# Editing a minibinder against a LysR substrate-binding domain

The surface we are looking at belongs to a LysR substrate-binding domain-containing protein from Halomonas sp. M4R5S39. It takes in an exposed strand edge and the helices around it. An 83-residue minibinder covers it, laying a helix over the target's helices and a strand along that edge.

Target sequence: ENYDGLERHAVLGEPFVLVLPGDWGGPVDNLRWLARQLDFVRYTPQSLIGQTVERHLRLNRLELPARLHLDNTFALLRLVSAGVGWTITTPLCLYQAGFAGLGVRVVRLPTEPLRRELTLVSRRDELGGLPGQLASDSRRLLERHFRADIERELPWLVPELRLGSGRRDGLSS

Starting binder: SSYSPSSSASQFLSSLISIFSDVVEEAKKNGKPAVFALEVKTNDDDDEEEKAASAIIEDADDDDDEAEEEAAARFGELLFAAQ

Folding the sequences together gives this model.
């Protein structure tokens, strides 16, 4: 089934989410209105995640002012928690940045859904079972640490996370 | 509230780097290059347009332990794909 000489092992599927100041009490369902109230804090246009978000906004006919560009999620979240603005990111990026203590509010992105899939790729038949092992162990760590933290802090997100390709691994129970 | 936002993610990253390093060491034992990439695809992407945040993570041909450590750390950071 690997028609390009590569083998693929799904690792994580996750949605993009809207992140607001923790004390935000306004509407969360209209990005154009939100952009008039608070700055949209963007990833740099050179980053893959930044390009992904900007393309999604363009596809949804959202043209938002580009005043703030940052190159890492922790810096974005600090500005959001300080009330400077809002941003769009993923649960994995939130987890990496340690979002739970940053005073931010995380809600569903109020656009058409945007999801990303992370897949481990290696050359077919060169490493035996090692790529599959790496992918399986990565999924186990994500389940034990990342998913556990999301379940504690943002339990509504758990059904939106997909660890792997839908096959049941022996580690999932 | 006193907390360490990096502590859980740091433990996850350290564990992941350890797993990656074990895989690389096993590949070296078999004389094979350990080349991996992470492919990122979204539901906005065209079928013809594939966007991959790929980093080729190589550890073949080099006995440099420092290069191995850098490759393992880079693999862990690429899972966070914020760049």
């Amino acid at each position: 089934e690997n028609y390009d000489g590569l083998e693929r092992h799904a690792v994580l599927g996750e949605p993009f989410v809207l992140v607001l100041p923790g004390d935000w009490g306004g509407p969360v369902d209209n990005l154009r209105w939100l952009a008039r109230q608070l700055d949209f804090v963007r990833y740099t246009p050179q980053s893959l995640i930044g390009q992904t978000v900007e393309r999604h906004l363009r596809l949804n006919r959202l043209e938002l002012p580009a005043r703030l560009h940052l190159d890492n999620t922790f810096a974005l979240l600090r500005l959001v928690s300080a009330g400077v603005g809002w941003t769009i990111t993923t649960p994995l990026c939130l987890y990496q940045a340690g979002f739970a203590g940053l005073g931010v509010r995380v809600v569903r992105l109020p656009t058409e859904p945007l999801r990303r899939e992370l897949t481990l790729v290696s050359r077919r038949d060169e490493l035996g079972g090692l790529p599959g092992q790496l992918a399986s162990d990565s999924r186990r760590l994500l389940e034990r640490h990342f998913r556990a933290d999301i379940e504690r802090e943002l339990p509504w997100l758990v059904p939106e996370l997909r660890l792997g390709s839908g096959r049941r691994d022996g580690l999932s129970s | 509230s006193s907390y360490s936002p990096s502590s859980s993610a740091s433990q996850f990253l350290s564990s992941l780097i350890s797993i990656f390093s074990d895989v690389v060491e096993e590949a070296k034992k078999n004389g094979k290059p350990a080349v991996f990439a992470l492919e990122v695809k979204t539901n906005d992407d065209d079928d013809e347009e594939e966007k991959a945040a790929s980093a080729i993570i190589e550890d073949a041909d080099d006995d440099d332990d420092e290069a191995e450590e850098e490759a393992a750390a880079r693999f862990g950071e690429l899972l966070f794909a914020a760049q």

All structures and binding effects here come from calculation, and none is measured. Each trial edits the incumbent, the best design so far, and is compared with it. Edits are always in the binder, and the residues they contact belong to the target.

## Trial 1

Ser8→Lys + Glu49→Gln + Ala81→Gln reduces predicted binding. In the binder's first helix, Ser8 hydrogen-bonds to the target's Tyr95 and Asp149. Lysine trades those side-chain bonds for a salt bridge to Asp149, but brings its positive charge near Arg152. In the loops, neutral Gln49 gives up a salt bridge to Arg55, and Gln81 only grazes the target. Either of the first two edits could be responsible.

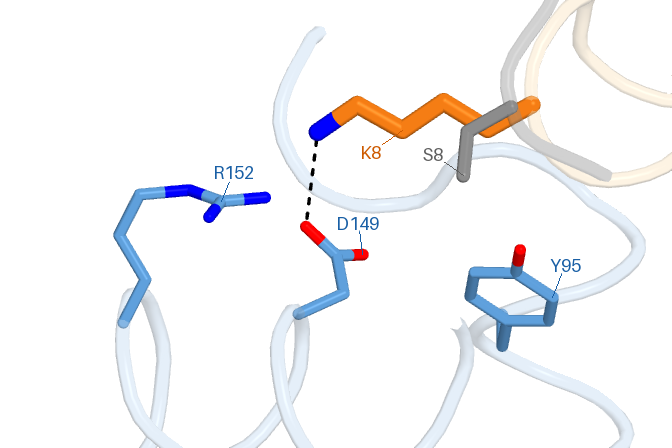
Ser8→Lys, with the old side chain gray, the new one orange, and the target's Tyr95, Asp149 and Arg152 blue. Throughout, dashed lines are the polar contacts of just the one model drawn; the text follows the consensus of the predictions, so the two can differ.

## Trial 2

The calculation strongly disfavors Glu26→Asp + Glu39→Asp + Asp44→Gln. Asp26 still touches Leu130, and Gln44 keeps its hydrogen bonds to Arg55 and His56 while moving from Leu59 to Leu114. The clearest loss is on the binder's first strand, where Asp39 no longer reaches the target's Arg8 or Val121. The charge is the same, so being one carbon shorter probably matters.

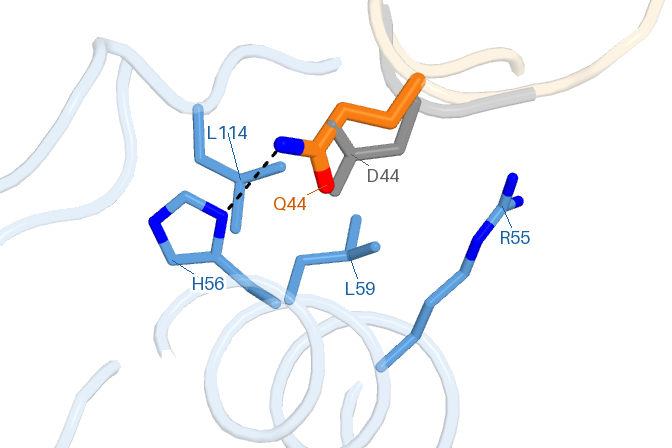
Asp44→Gln beside the target's Arg55, His56, Leu59 and Leu114.

## Trial 3

Ala9→Val + Ile19→Ser + Leu38→Phe is expected to help, and all three edits enter the incumbent. In the first helix, Val9 keeps its packing on Tyr95 and Gln96 and adds a backbone hydrogen bond to Tyr95. Ser19 lets go of Leu141 but hydrogen-bonds to Asp137, a more natural partner for a hydroxyl than for isoleucine. On the strand, Phe38 spreads from Leu120 to the target's Val11 and Thr119. We cannot divide the credit.

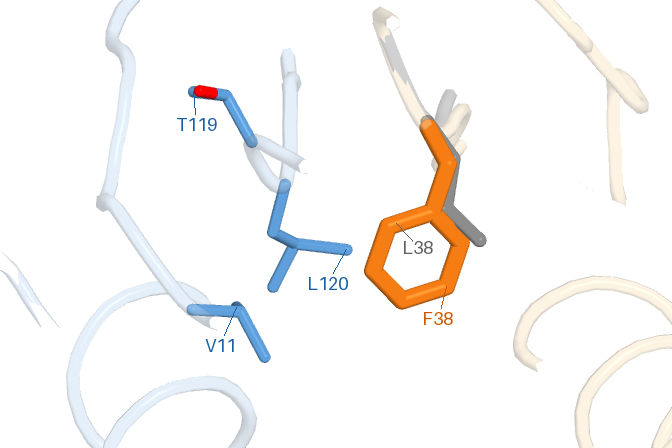
Leu38→Phe beside the target's Val11, Thr119 and Leu120.

## Trial 4

With Leu16→Tyr + Glu49→Gln, predicted binding is reduced. Tyr16, in the first helix, keeps contact with Ser138 and Leu141 and even hydrogen-bonds to the serine. Gln49 again loses the Arg55 salt bridge. That loss is a reasonable suspect, although the bulkier ring may carry its own cost.

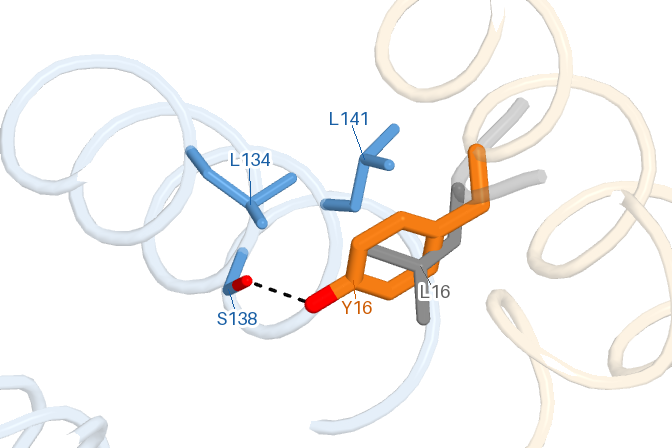
Leu16→Tyr beside the target's Leu134, Ser138 and Leu141.

## Trial 5

Gln11→Ala + Asn43→Asp leaves predicted binding essentially unchanged, so the incumbent stays. Binder position 11 only brushes His145 with either side chain. In the loop, Asp43 loses Pro113 and Leu114 but keeps its hydrogen bonds to the backbone of Arg115, which may be enough.

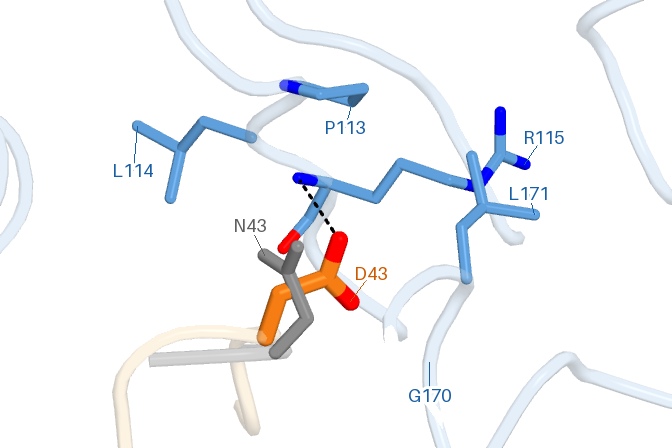
Asn43→Asp beside the target's Pro113, Leu114 and Arg115.

## Trial 6

Ser8→Leu + Ala37→Met + Phe75→Leu is expected to hurt badly. Leucine has no hydroxyl to offer at position 8, and the hydrogen bonds to Tyr95 and Asp149 vanish, as does Val9's. In the second helix, Phe75 rests on Leu120 and Leu134, whereas the smaller Leu75 makes no lasting contact. Met37 preserves the backbone pairing with Val121, so suspicion falls on the other two.

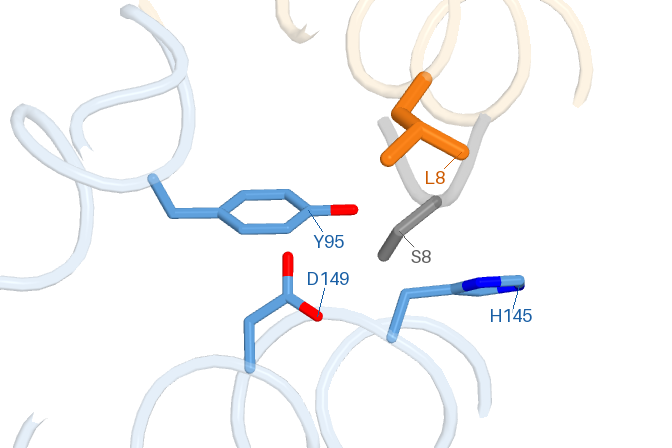
Ser8→Leu beside the target's Tyr95, His145 and Asp149.

## Trial 7

The calculation is indifferent to Asp44→Tyr + Lys51→Asp, and neither loop edit is kept. Tyr44 exchanges hydrogen bonds with Arg55 and His56 for packing on Arg55, Leu59 and Leu114. Asp51 loses contact with Leu48, but removes a positive charge near Arg55. Gains and losses may cancel, or this loop may simply be tolerant.

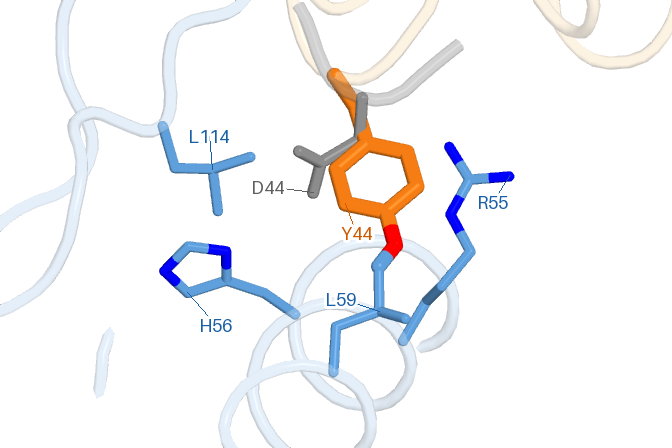
Asp44→Tyr beside the target's Arg55, His56, Leu59 and Leu114.

## Trial 8

Val23→Ser + Phe36→Met sharply reduces predicted binding. Both positions face one hydrophobic patch. From the helix, Val23 covers Leu130 and Leu134, which the small, polar serine hardly reaches. From the strand, Met36 keeps Leu120, Leu127, Pro131 and Leu134 but loses Ser122. A flexible chain probably fills this space less well than a flat ring, though the serine alone might explain the drop.

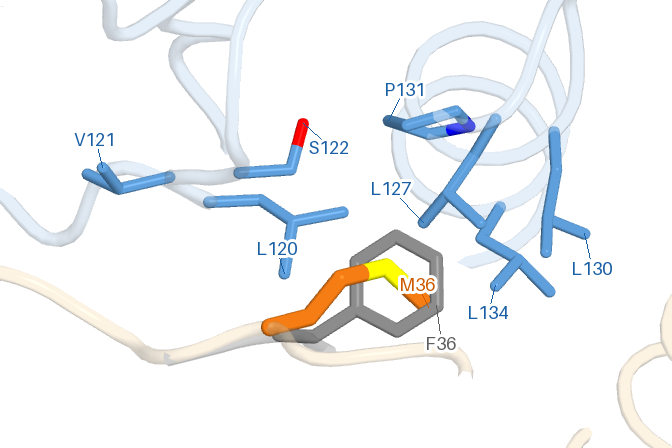
Phe36→Met among the target's Leu120, Ser122, Leu127, Pro131 and Leu134.

## Trial 9

Ser8→Tyr + Leu16→Thr + Glu49→Trp is heavily disfavored by the calculation. Tyr8 lies against Tyr95 and Gln96 without serine's hydrogen bonds. Thr16 leaves Ser138 and Leu141 for Asp137, and Trp49 abandons Arg55 for Glu117 and Thr119. The binder's Val9 and Phe12 also lose contacts, suggesting that the whole helix sits differently.

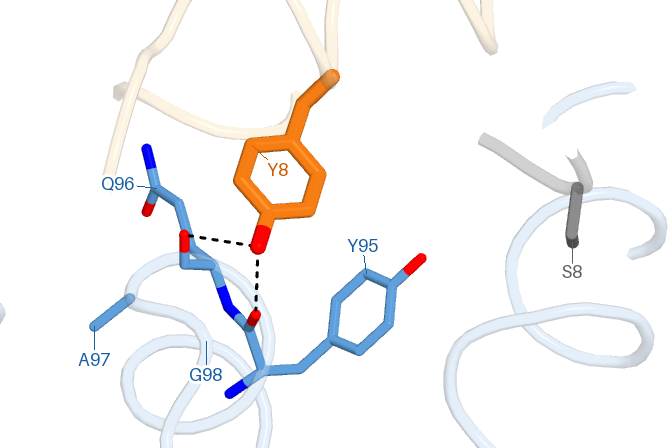
Ser8→Tyr near the target's Tyr95, Gln96 and Ala97, with the old binder laid onto the new pose.

## Trial 10

Predicted binding holds steady with Tyr3→Leu + Phe38→Tyr, and we keep the incumbent. Near the binder's N-terminus, Leu3 gives up tyrosine's contacts with Phe74, Gln96 and Ala97. Tyr38 touches the same residues as phenylalanine. Apparently the tail's contacts are dispensable, and position 38 has room for a hydroxyl.

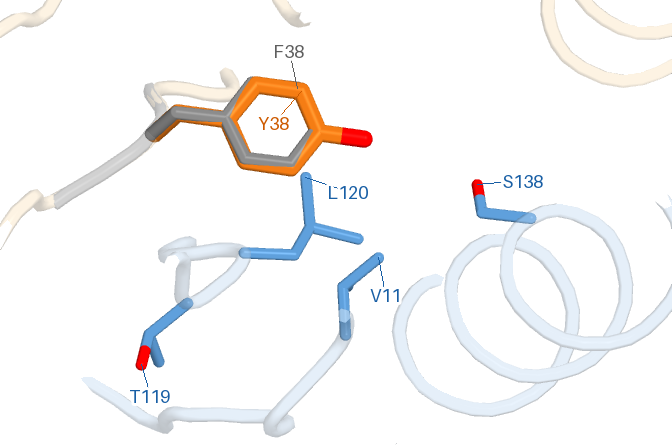
Phe38→Tyr beside the target's Val11, Thr119, Leu120 and Ser138.

## Trial 11

For Glu26→Ala + Phe36→Leu + Leu79→Glu, predicted binding falls steeply. Ala26 largely withdraws from Leu130. Leu36 holds only Leu120 from the broad patch that phenylalanine covers. In the second helix, charged Glu79 loses leucine's contact with Leu142. All three edits uncover hydrophobic surface, a likely reason for the decline.

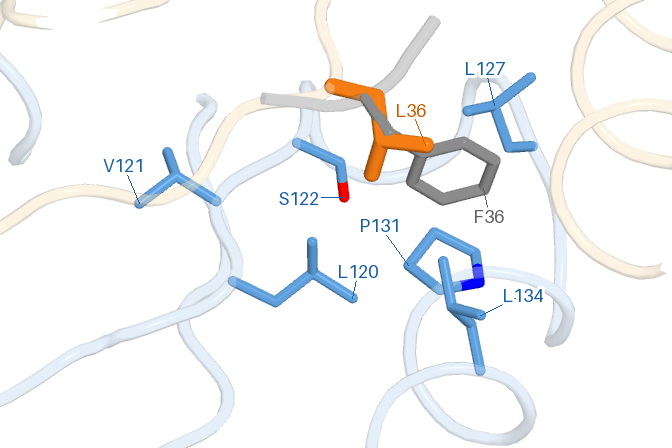
Phe36→Leu among the target's Leu120, Ser122, Leu127, Pro131 and Leu134.

## Trial 12

Ala37→His + Val40→His makes no real difference to the prediction and is set aside. His37 keeps the backbone pairing with Val121 and adds packing there. His40 stays on Leu48 and swaps Arg116 for Leu118. Strands pair through their backbones, which may explain the freedom these side chains have.

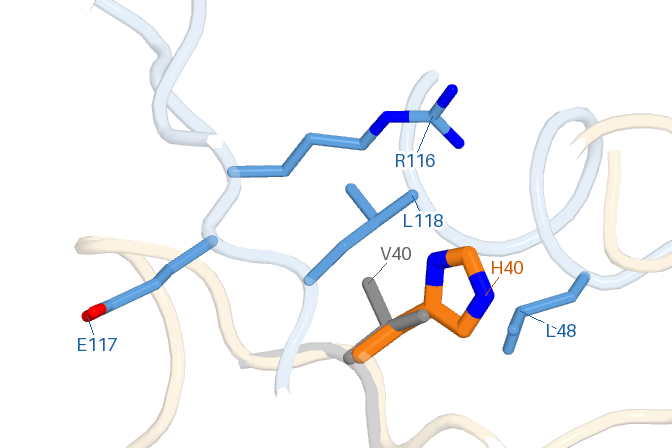
Val40→His beside the target's Leu48, Arg116, Glu117 and Leu118.

## Trial 13

Phe75→Leu + Phe80→His is expected to hurt a great deal. Leu75 again fails to hold Leu120 and Leu134. The more polar His80 leaves Leu92, Tyr95 and Gln96 for Asn72 and a hydrogen bond to the backbone of Asp71. The second helix thus loses both aromatic footholds, and one new hydrogen bond seems a poor replacement.

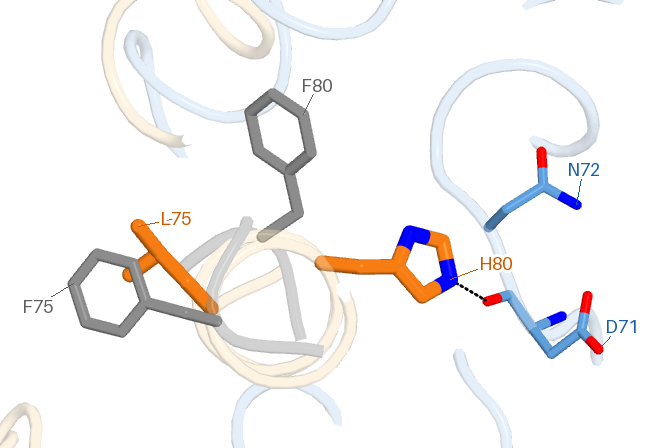
Phe80→His and Phe75→Leu, with the target's Asp71 and Asn72 and the old binder laid onto the new pose.

## Trial 14

Glu49→Asp + Ala82→Trp comes out about level in the calculation, so the incumbent stands. Here the shorter acid keeps its salt bridge to Arg55. Near the C-terminus, Trp82 gains contact with Leu118, but several binder contacts with Leu48 disappear, perhaps offsetting it.

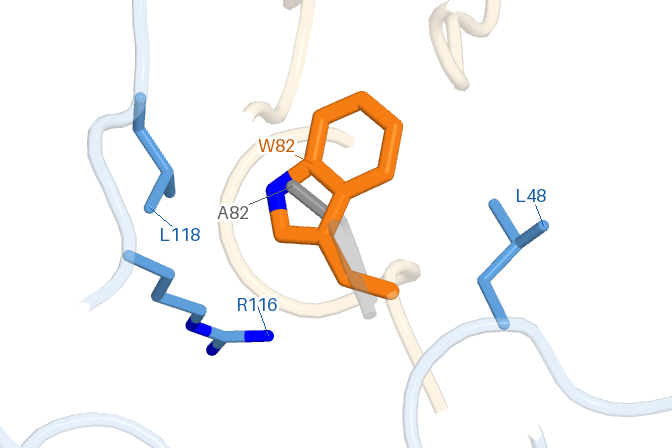
Ala82→Trp beside the target's Leu48, Arg116 and Leu118.

## Trial 15

Ser1→Gln + Glu58→Val improves predicted binding, and both edits are carried forward. Gln1 merely skims Phe74, and position 58, on the second strand, has no stable target contact before or after. Valine generally suits strands and might steady the binder's fold, but the contacts do not explain this gain.

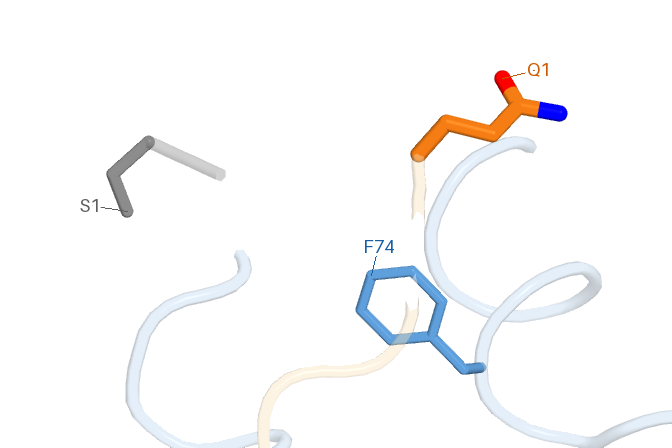
Ser1→Gln near the target's Phe74, with the old binder laid onto the new pose.

## Trial 16

The calculation favors Gln11→Ala + Phe38→Leu, giving a new incumbent. Ala11 remains at the fringe of His145. Leu38 restores the starting residue, keeping Leu120 and releasing the target's Val11 and Thr119. Nearby, the binder's Ala34 meets Leu127 and Glu39 regains Val121, so the strand may settle better, although Leu16 and Phe36 each lose a contact. Neither edit is isolated, but the ring from trial 3 appears unnecessary.

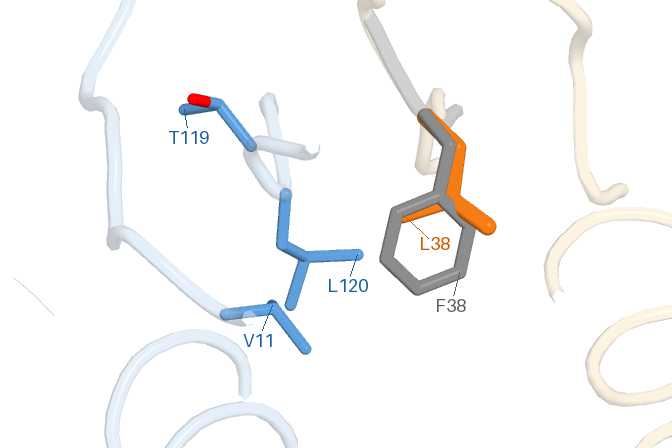
Phe38→Leu beside the target's Val11, Thr119 and Leu120.

## What this target wants

The best design overall comes from trial 16 and carries Ser1→Gln + Ala9→Val + Gln11→Ala + Ile19→Ser + Glu58→Val. Its predicted binding is much improved over the start, and its interface is modelled with confidence.

Final binder: QSYSPSSSVSAFLSSLISSFSDVVEEAKKNGKPAVFALEVKTNDDDDEEEKAASAIIVDADDDDDEAEEEAAARFGELLFAAQ

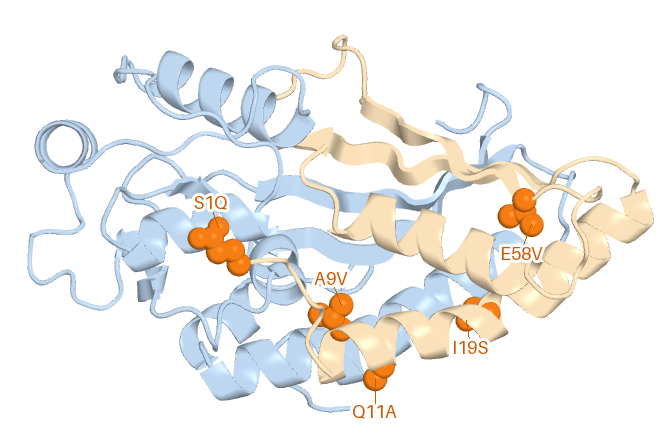
The final complex, with the target pale blue, the binder pale orange, and side chains that differ from the start as orange spheres.

Because edits come in groups, the lessons about single positions are inferences. The predictions favor a well-covered hydrophobic center, with the binder's Phe36 and Val23 over the target's patch around Leu127, Leu130 and Leu134. Phe12 and Leu16 continue along the target helix at Leu141. The second helix contributes Phe75, which ends up against Ser138, and Phe80, against Leu92 and Tyr95. Binder residues 37 to 43 pair with the target's strand edge, and leucine is enough at 38.

Around this center, the predictions favor polar side chains of suitable reach: a small hydroxyl at binder position 8 for Tyr95 and Asp149, glutamate at 39 for the target's Arg8, and either acid at 49 for Arg55. Val9 and Ser19 arrive together in a favored design, the serine pairing with Asp137. Binder positions 3, 37, 40, 43 and 44 appear more forgiving.

The changes to avoid are those found in disfavored designs: replacing the binder's Ser8 with something larger, giving up phenylalanine at 36, 75 or 80, putting polar residues at 16, 23 or 79, shortening Glu39, and removing the charge at 49.